Design review: a minibinder against a thiamine-binding protein domain-containing protein

Target sequence: MTVIALLSVAPVIEGSMSGEVAKAVDALEDYDVEYETNPMGTVIEAESTDELFAAAQAAHEAVDADRVSTVLKIDDKRTRDESAAEKVDAVEDHLGRPARNSGDADDEDAE

Starting binder: GDSDAASNTIFVVISSDKGISKAMFEAQYELLKDGKMPKTRKEAEAVIAALQARGFKLSPKAIADLLQNFEEMFRFNQ

The two are predicted to dock like this:
């Protein structure tokens, strides 16, 4: 069974947060989860909420700040056989093209 | 066809204090799952009271942060 979540961990500080966010993401390596960081947070796949919460707690504690803001958006579907990649694939199947609008490949392939 | 349309999005909000345990994530999840996300300040206060009743010791600052975060997350169409 797959649980999918978006994790956001941020120190409440002035200045750059990147070094502390990196510690939070690095903490996920110790857990049996798959993850991918994006500009809005880190997408996590776990086999259970137990694994998810253990990983999220570790990420929260890894940040070296007096105050840390952590938000976990959980996709709690009961009919779980769908990975994060499969959710994107389903949208792209309906679109008939990749679900992205990148500026680096303006004419990648012949039409 | 899928008669199970209960696609539940749950927001677990942890703010401020270091030393948050896995039990806090679990307690919020249990209180908020199955359509129980608060939609009003009174409902958010009830979630916080339920956390306190479960033995979580929340400072006045932590309570204020949780209330604000719940209101920001679920404040919608009054």
């Amino acid at each position: 069974m797959t649980v999918i979540a978006l994790l956001s961990v941020a120190p409440v500080i002035e200045g750059s947060m990147s070094g502390e966010v990196a510690k939070a993401v690095d903490a996920l390596e110790d857990y049996d989860v798959e993850y991918e960081t994006n500009p809005m947070g880190t997408v996590i796949e776990a086999e259970s909420t137990d694994e998810l919460f253990a990983a999220a707690q570790a990420a929260h504690e890894a940040v070296d700040a007096d105050r840390v803001s952590t938000v976990l958006k959980i996709d709690d579907k009961r009919t779980r056989d769908e990975s994060a990649a499969e959710k994107v694939d389903a949208v792209e199947d309906h679109l008939g093209r990749p679900a992205r609008n990148s500026g680096d490949a303006d004419d990648e392939d012949a039409e | 066809g899928d008669s199970d349309a209960a696609s539940n999005t749950i927001f677990v909000v942890i703010s401020s204090d270091k030393g948050i345990s896995k039990a806090m994530f679990e307690a919020q999840y249990e209180l908020l799952k199955d359509g129980k996300m608060p939609k009003t300040r009174k409902e958010a206060e009830a979630v916080i009271a339920a956390l306190q009743a479960r033995g979580f010791k929340l400072s006045p600052k932590a309570i204020a942060d949780l209330l604000q975060n719940f209101e920001e997350m679920f404040r919608f169409n009054q």

All structures and changes in binding described here are computed predictions, and none has been measured in the lab.

1. With A6L, V13F and F25E, the binder is expected to bind far less tightly than the starting design. In the starting complex, F25 on the binder's first helix rests against target F53, A56, Q57, T70 and L72. V13, on the binder's first strand, only grazes target T70, and A6 sits in a loop with no lasting contact. The mutant cannot be placed reliably on the target. A charged glutamate facing a largely nonpolar patch is the likeliest cause, though the three changes are not separated.

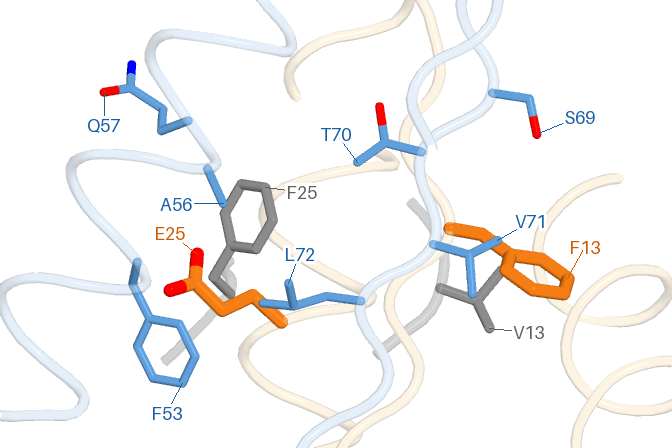
F25E and V13F are laid onto the earlier design's pose near target F53, Q57, T70 and L72, with old side chains in gray, new ones in orange and target residues in blue. In every panel, a dashed line is a polar contact in that particular model; the text counts only contacts that most of the models share.

2. If you make F11Y and S16A, predicted binding to the target goes up. Both positions lie on the first strand, which pairs with a strand of the target. Y11 leans on target K73 as F11 does. A16 keeps the serine's backbone hydrogen bond to target V68 and its contact with R67, and now also nestles against V68. A methyl group may suit this spot better than a hydroxyl, but either change could be responsible. Both are carried forward in the new running best.

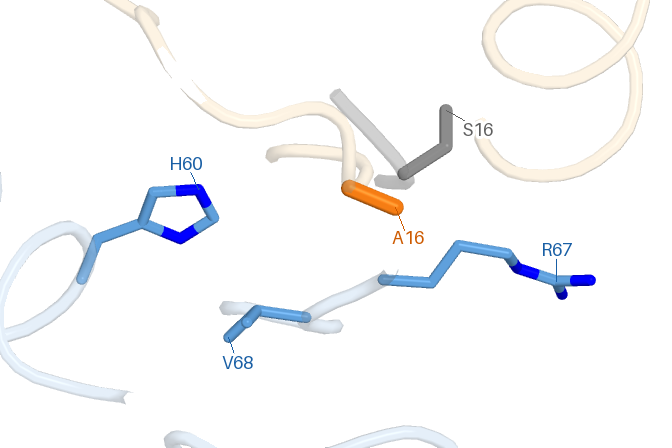
S16A is shown with target H60, R67 and V68.

3. The E26P mutant is set against the running best, and its modelled binding is far inferior. E26, on the first helix, touches target F53 and lies near the like charge of D50. Proline removes that charge, yet no dependable complex emerges. Proline cannot donate a backbone hydrogen bond, so it probably distorts the helix right beside the binder's F25, outweighing any relief from repulsion.

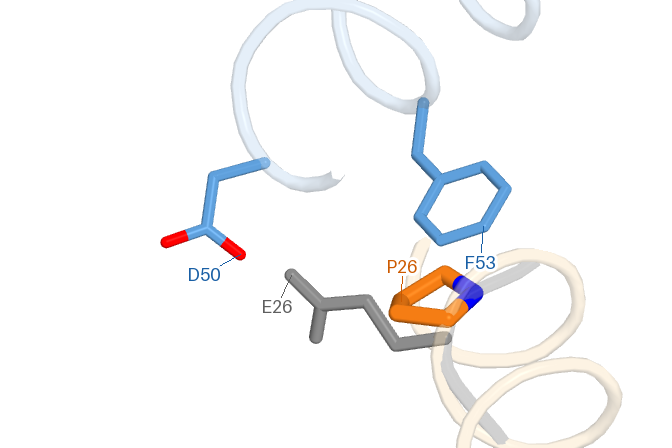
E26P is shown with target D50 and F53.

4. On the matter of V12A, predicted binding suffers badly. The binder's V12 sits in the first strand and forms a backbone hydrogen bond with target L72, while the mutant has no well-defined position on the target. Alanine has the same backbone groups, so the side chain evidently matters too. Valine's branched shape favors a strand, and its bulk may help fill the space beside the paired backbones.

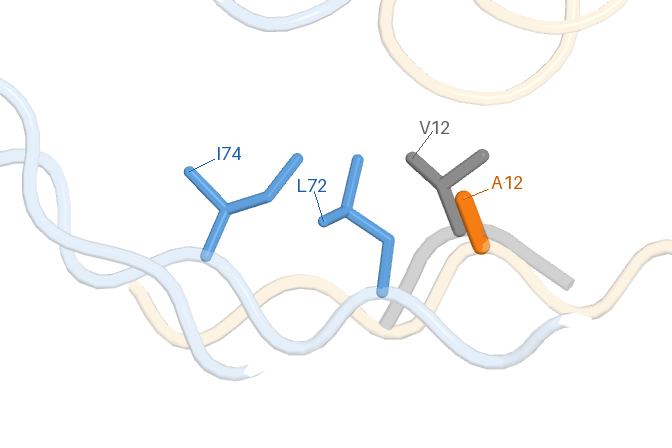
The binder's V12A is shown with target L72 and I74.

5. In terms of predicted binding, A16G with I20Y makes the binder inferior to the running best. G16 keeps the backbone bond to target V68 but loses the alanine's close fit against R67 and V68. In the following loop, I20 touches target H60 and bonds through its backbone to Q57 and E61, whereas Y20 holds no consistent contact. The binder's I14, K18 and K22 pick up contacts with those same target residues, apparently without making up the loss. A floppier strand end and a displaced loop are both plausible causes.

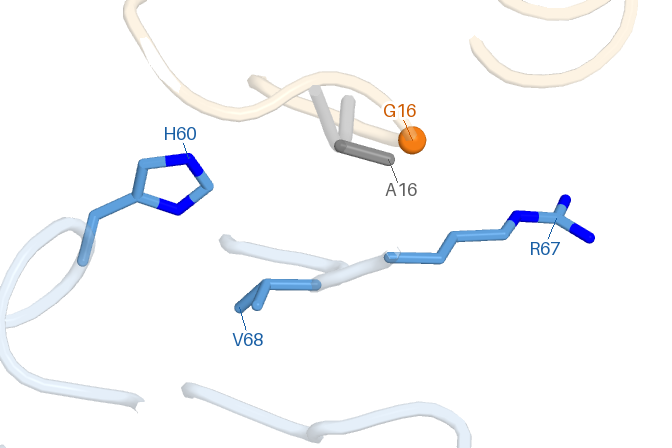
A16G is shown with target H60, R67 and V68.

6. Swapping in I14L, S15P and A16V is predicted to leave a weaker binder. I14 forms a backbone bond with target T70, which L14 merely brushes. Position 15 has only faint contact as either serine or proline, and V16 loses all of the alanine's contacts, including the bond to target V68. This stretch of strand comes unpaired. Proline may interrupt its geometry, or valine may be too large at position 16, and the mutant does not distinguish these explanations.

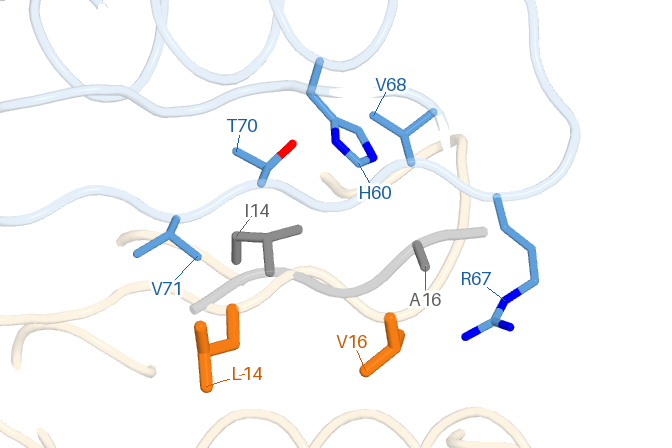
A16V and I14L are shown with target H60, R67, V68, T70 and V71.

7. With N8Q and V12A, the binder is expected to bind less tightly. N8, in the loop leading into the first strand, forms a backbone bond with target D76, and the binder's V12 forms one with target L72. The mutant's placement is too uncertain to read new contacts from. Since V12A alone has that effect in mutant 4, little can be concluded about N8Q except that it does not rescue the complex.

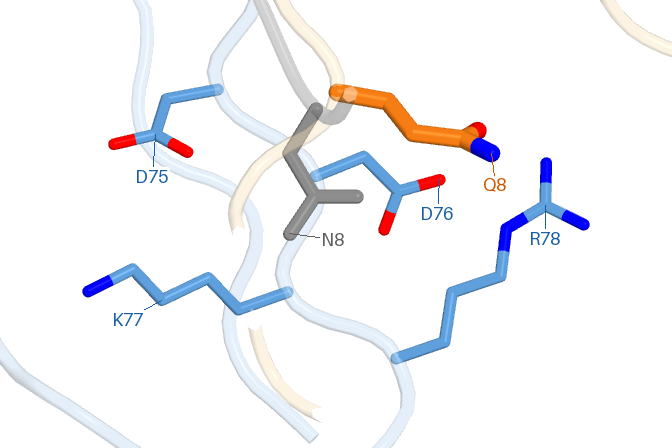
N8Q is shown with target D75, D76, K77 and R78.

8. If you make V47A, computed binding goes up. This position on the second helix has no lasting target contact before or after, so the effect is presumably indirect. The binder's S15 gains a backbone bond to target R67, D17 gains a salt bridge to R67, and K18 bonds to the backbone of target E61. Meanwhile, R67 parts from the binder's D65 and from the like charge of its K61. The smaller side chain may let the fold settle differently, though the contacts do not show how. V47A joins the running best.

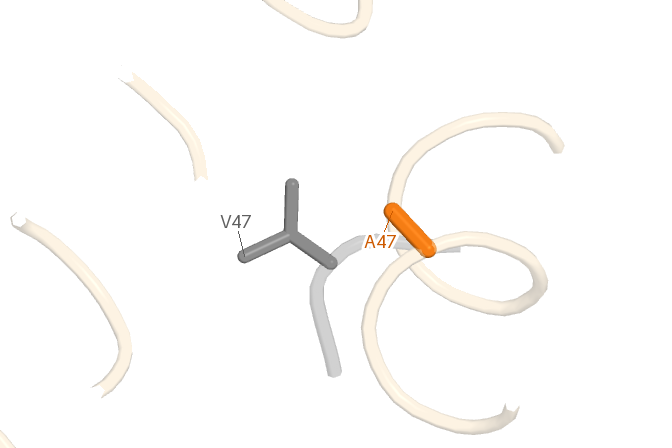
V47A is shown with the old binder laid onto the new pose, with no target residue close enough to be drawn.

9. The mutant carrying I10T and L32Y is set against the running best, and its predicted binding is inferior. T10, on the first strand, keeps the isoleucine's backbone bond to target I74. Position 32, on the first helix, makes no lasting contact as leucine or as tyrosine here. Elsewhere, the binder's K18 gains a backbone bond to target D66, and its F76 comes away from target V71. That lost nonpolar contact may contribute, but the contacts at the changed positions do not explain the decline.

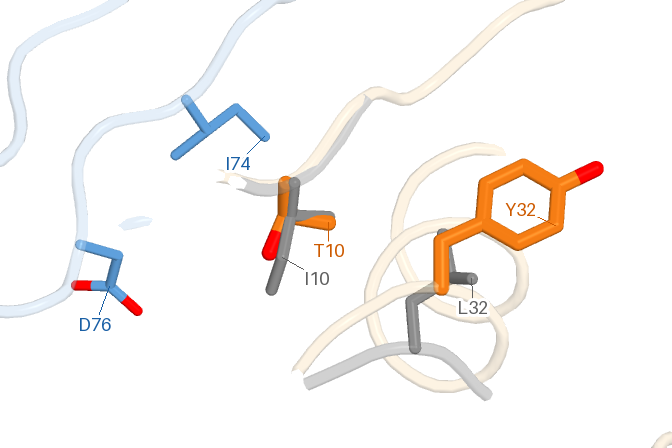
I10T and L32Y are shown with target I74 and D76.

10. On the matter of D17Y, modelled binding suffers. D17, at the end of the first strand, forms a salt bridge with target R67, and Y17 only lies against that arginine. As in mutant 9, the binder's K18 gains a backbone bond to target D66 and its F76 leaves target V71. This single change suggests that a negative charge serves better than an aromatic ring beside R67.

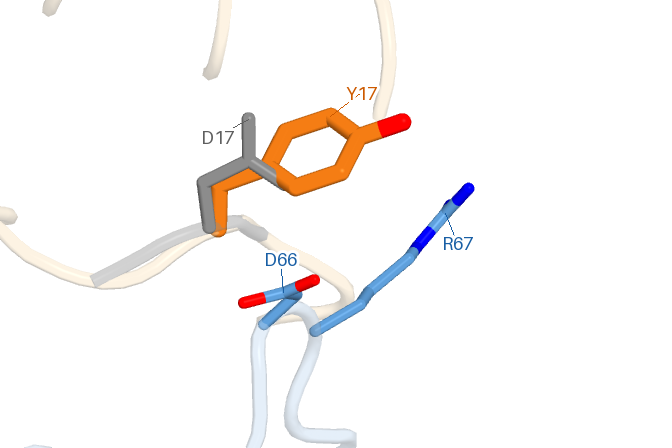
D17Y is shown with target D66 and R67.

11. In terms of predicted binding, I20G with F25L makes the binder far inferior to the running best. Before the changes, I20 holds the loop against target Q57, H60 and E61, and F25 covers the patch formed by target F53, A56, Q57, T70 and L72. Afterward, no credible binding arrangement is found. Leucine is nonpolar but lacks the ring's broad face, and glycine probably loosens the loop. Either or both could account for the loss.

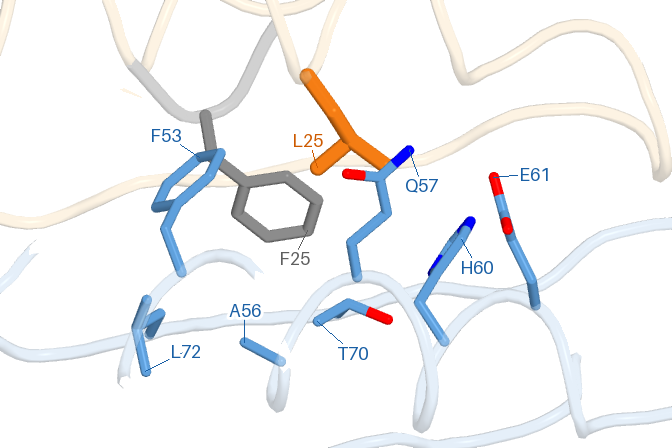
F25L is shown with target F53, A56, Q57, H60, T70 and L72.

12. Swapping in I10T, S15R and L32Y is expected to leave a weaker binder. R15 keeps the serine's backbone bond to target R67 and reaches the target's V12, and the binder's E72 gains a salt bridge to R67. Otherwise the picture resembles mutant 9: T10 keeps its bond to target I74, Y32 stays unengaged, and the binder's F76 leaves target V71. Adding the arginine is not enough to lift that pair of changes above the running best.

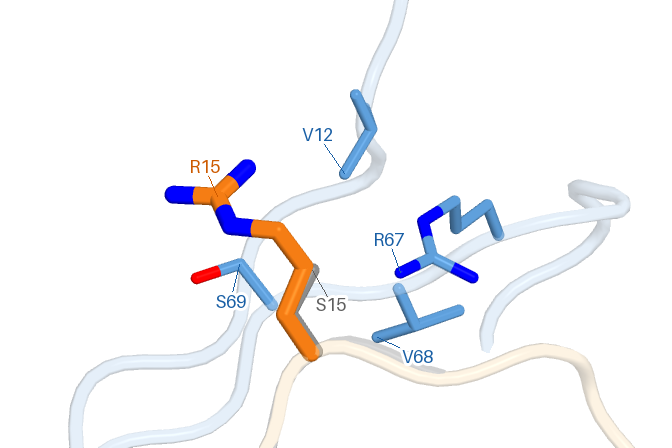
S15R is shown with target V12, R67, V68 and S69.

13. With D2S, S21A and L32Y, the binder is expected to bind more tightly. Position 2, in the opening loop, stays clear of the target. At the start of the first helix, S21 skims target Q57, and A21 skims H60 and E61 instead. Unlike the leucine, Y32 now lies against target T49, F53 and I74 and hydrogen-bonds to D76. The binder's V12 also gains target F53, S15 gains S69, and K18 trades E61 for a salt bridge with D64. Because Y32 is idle in mutants 9 and 12, its engagement seems to depend on the accompanying changes, perhaps through A21 reseating the helix. All three enter the running best.

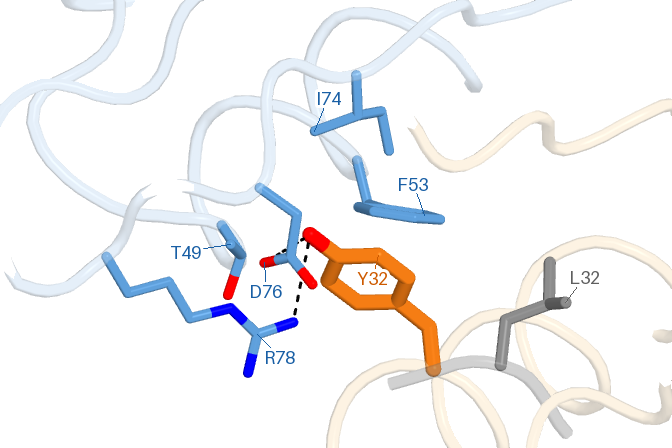
L32Y is shown with the old binder laid onto the new pose, beside target T49, F53, I74 and D76.

14. If you make Y32F and A62I, predicted binding stays about where it is. F32 keeps the ring's contacts with target T49, F53 and I74 but cannot hydrogen-bond to D76. Position 62, on the third helix, is off the interface either way, and the binder's S15 shifts a hydrogen bond from target R67 to S69. Unless A62I is compensating, the ring at position 32 appears to matter more than its hydroxyl. The running best keeps Y32 and A62.

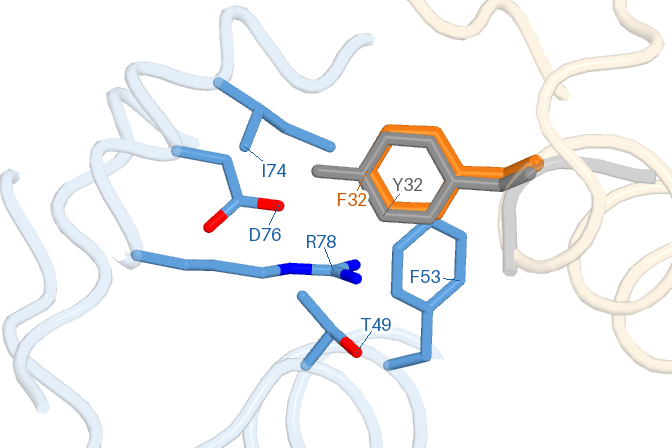
Y32F is shown with target T49, F53, I74 and D76.

15. The mutant carrying I10T and S15R is set against the running best, and its computed binding is superior. T10 keeps the backbone bond to target I74 and adds a hydrogen bond to D76, which isoleucine's side chain cannot make. R15 gives up the serine's bonds to target R67, but stretches along target V12, R67 and S69 and hydrogen-bonds to S69. The binder's T9 also gains contact with target I74. This sequence differs from mutant 12 only by D2S and S21A, so one or both of those apparently let the other changes pay off. I10T and S15R are carried forward together.

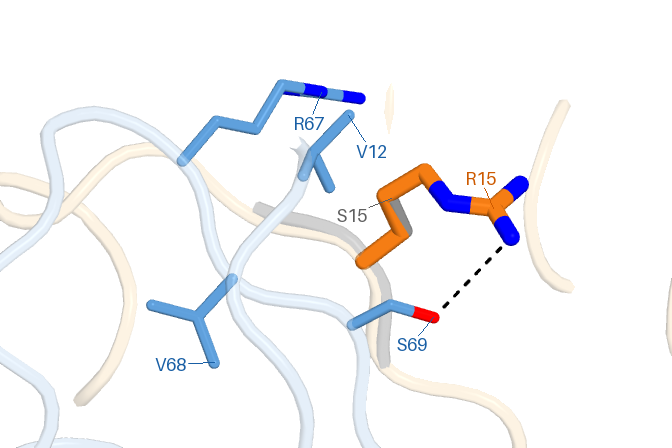
S15R is shown with target V12, R67, V68 and S69.

16. On the matter of I14T, R15L and D65L, predicted binding suffers. T14 preserves the backbone bond to target T70. L15 still touches target R67 and S69, but loses the bond to S69 and the reach to the target's V12. On the binder's third helix, D65 is again bridged to target R67 in the running best, and L65 only glances off it. The binder's T9 also leaves target I74. The loss of polar partners around R67 and S69 is a reasonable explanation, though no single change can be blamed.

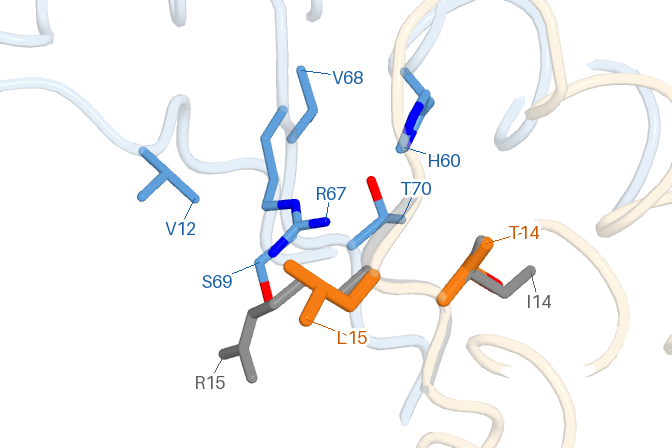
R15L and I14T are shown with target V12, R67, S69 and T70.

17. In terms of modelled binding, K18G with F25L makes the binder far inferior to the running best. K18 forms a salt bridge with target D64 and a backbone bond with D66, while G18 hardly meets D66. F25 spans target A56, Q57, H60 and T70, and L25 reaches only Q57. Both anchors are eroded at once. Every mutant that replaces F25 is predicted to fare much worse, which points to a need for the ring, although each also carries other changes.

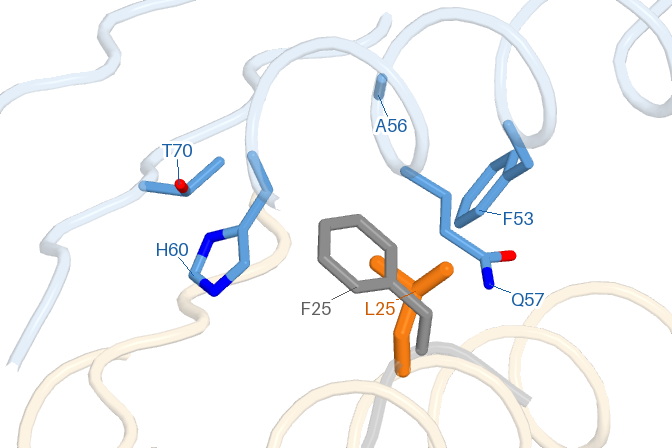
F25L is shown with target F53, A56, Q57, H60 and T70.

18. Swapping in D4S and M24L is predicted to leave about an equally good binder. Neither position 4, in the opening loop, nor position 24, on the first helix, has a lasting target contact before or after, which fits the lack of effect. The running best stays as it is.

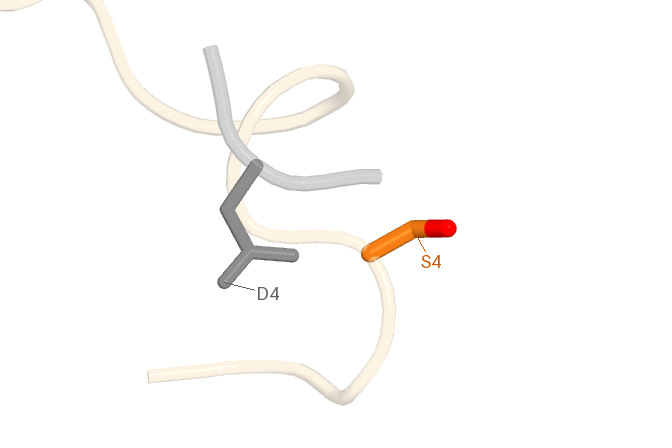
D4S is shown with the old binder laid onto the new pose, with no target residue close enough to be drawn.

The best design overall is mutant 15, which carries D2S, I10T, F11Y, S15R, S16A, S21A, L32Y and V47A. It is predicted to bind far better than the starting design, and its interface is modelled with confidence.

Final binder: GSSDAASNTTYVVIRADKGIAKAMFEAQYELYKDGKMPKTRKEAEAAIAALQARGFKLSPKAIADLLQNFEEMFRFNQ

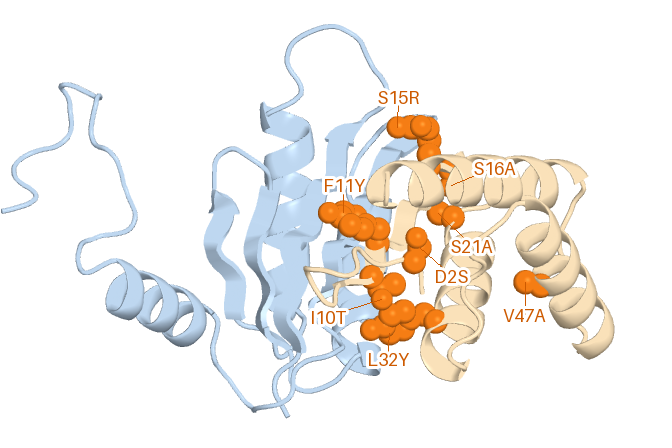
The whole final complex is shown with the target in pale blue, the binder in pale orange and the side chains that differ from the start as orange spheres.

The predictions favor a binder that extends the target's sheet, with binder positions 10, 12, 14 and 16 bonded through their backbones to target I74, L72, T70 and V68. The preferred side chains are a branched valine at 12, which also meets target F53, and a small alanine at 16. With S2 and A21 in place, threonine at 10 and arginine at 15 are favored together, adding hydrogen bonds to target D76 and S69.

Beside the strand, the predictions favor aromatic rings on the first helix: F25 against target A56, Q57, H60 and T70, Y29 against T49, D50 and F53, and tyrosine or phenylalanine at 32 against T49, F53 and I74. They also favor complementary charges, with the binder's D17 and D65 facing target R67 and its K18 facing target D64.

The changes to avoid, on these predictions, are shrinking the binder's V12, putting proline at 26 and giving up the acid at 17. Replacing F25, putting proline in the pairing strand and placing glycine at 16, 18 or 20 also look unfavorable, though these appear only in combinations. Positions with little or no target contact can still matter, so a change that loses in one background may be worth testing in another.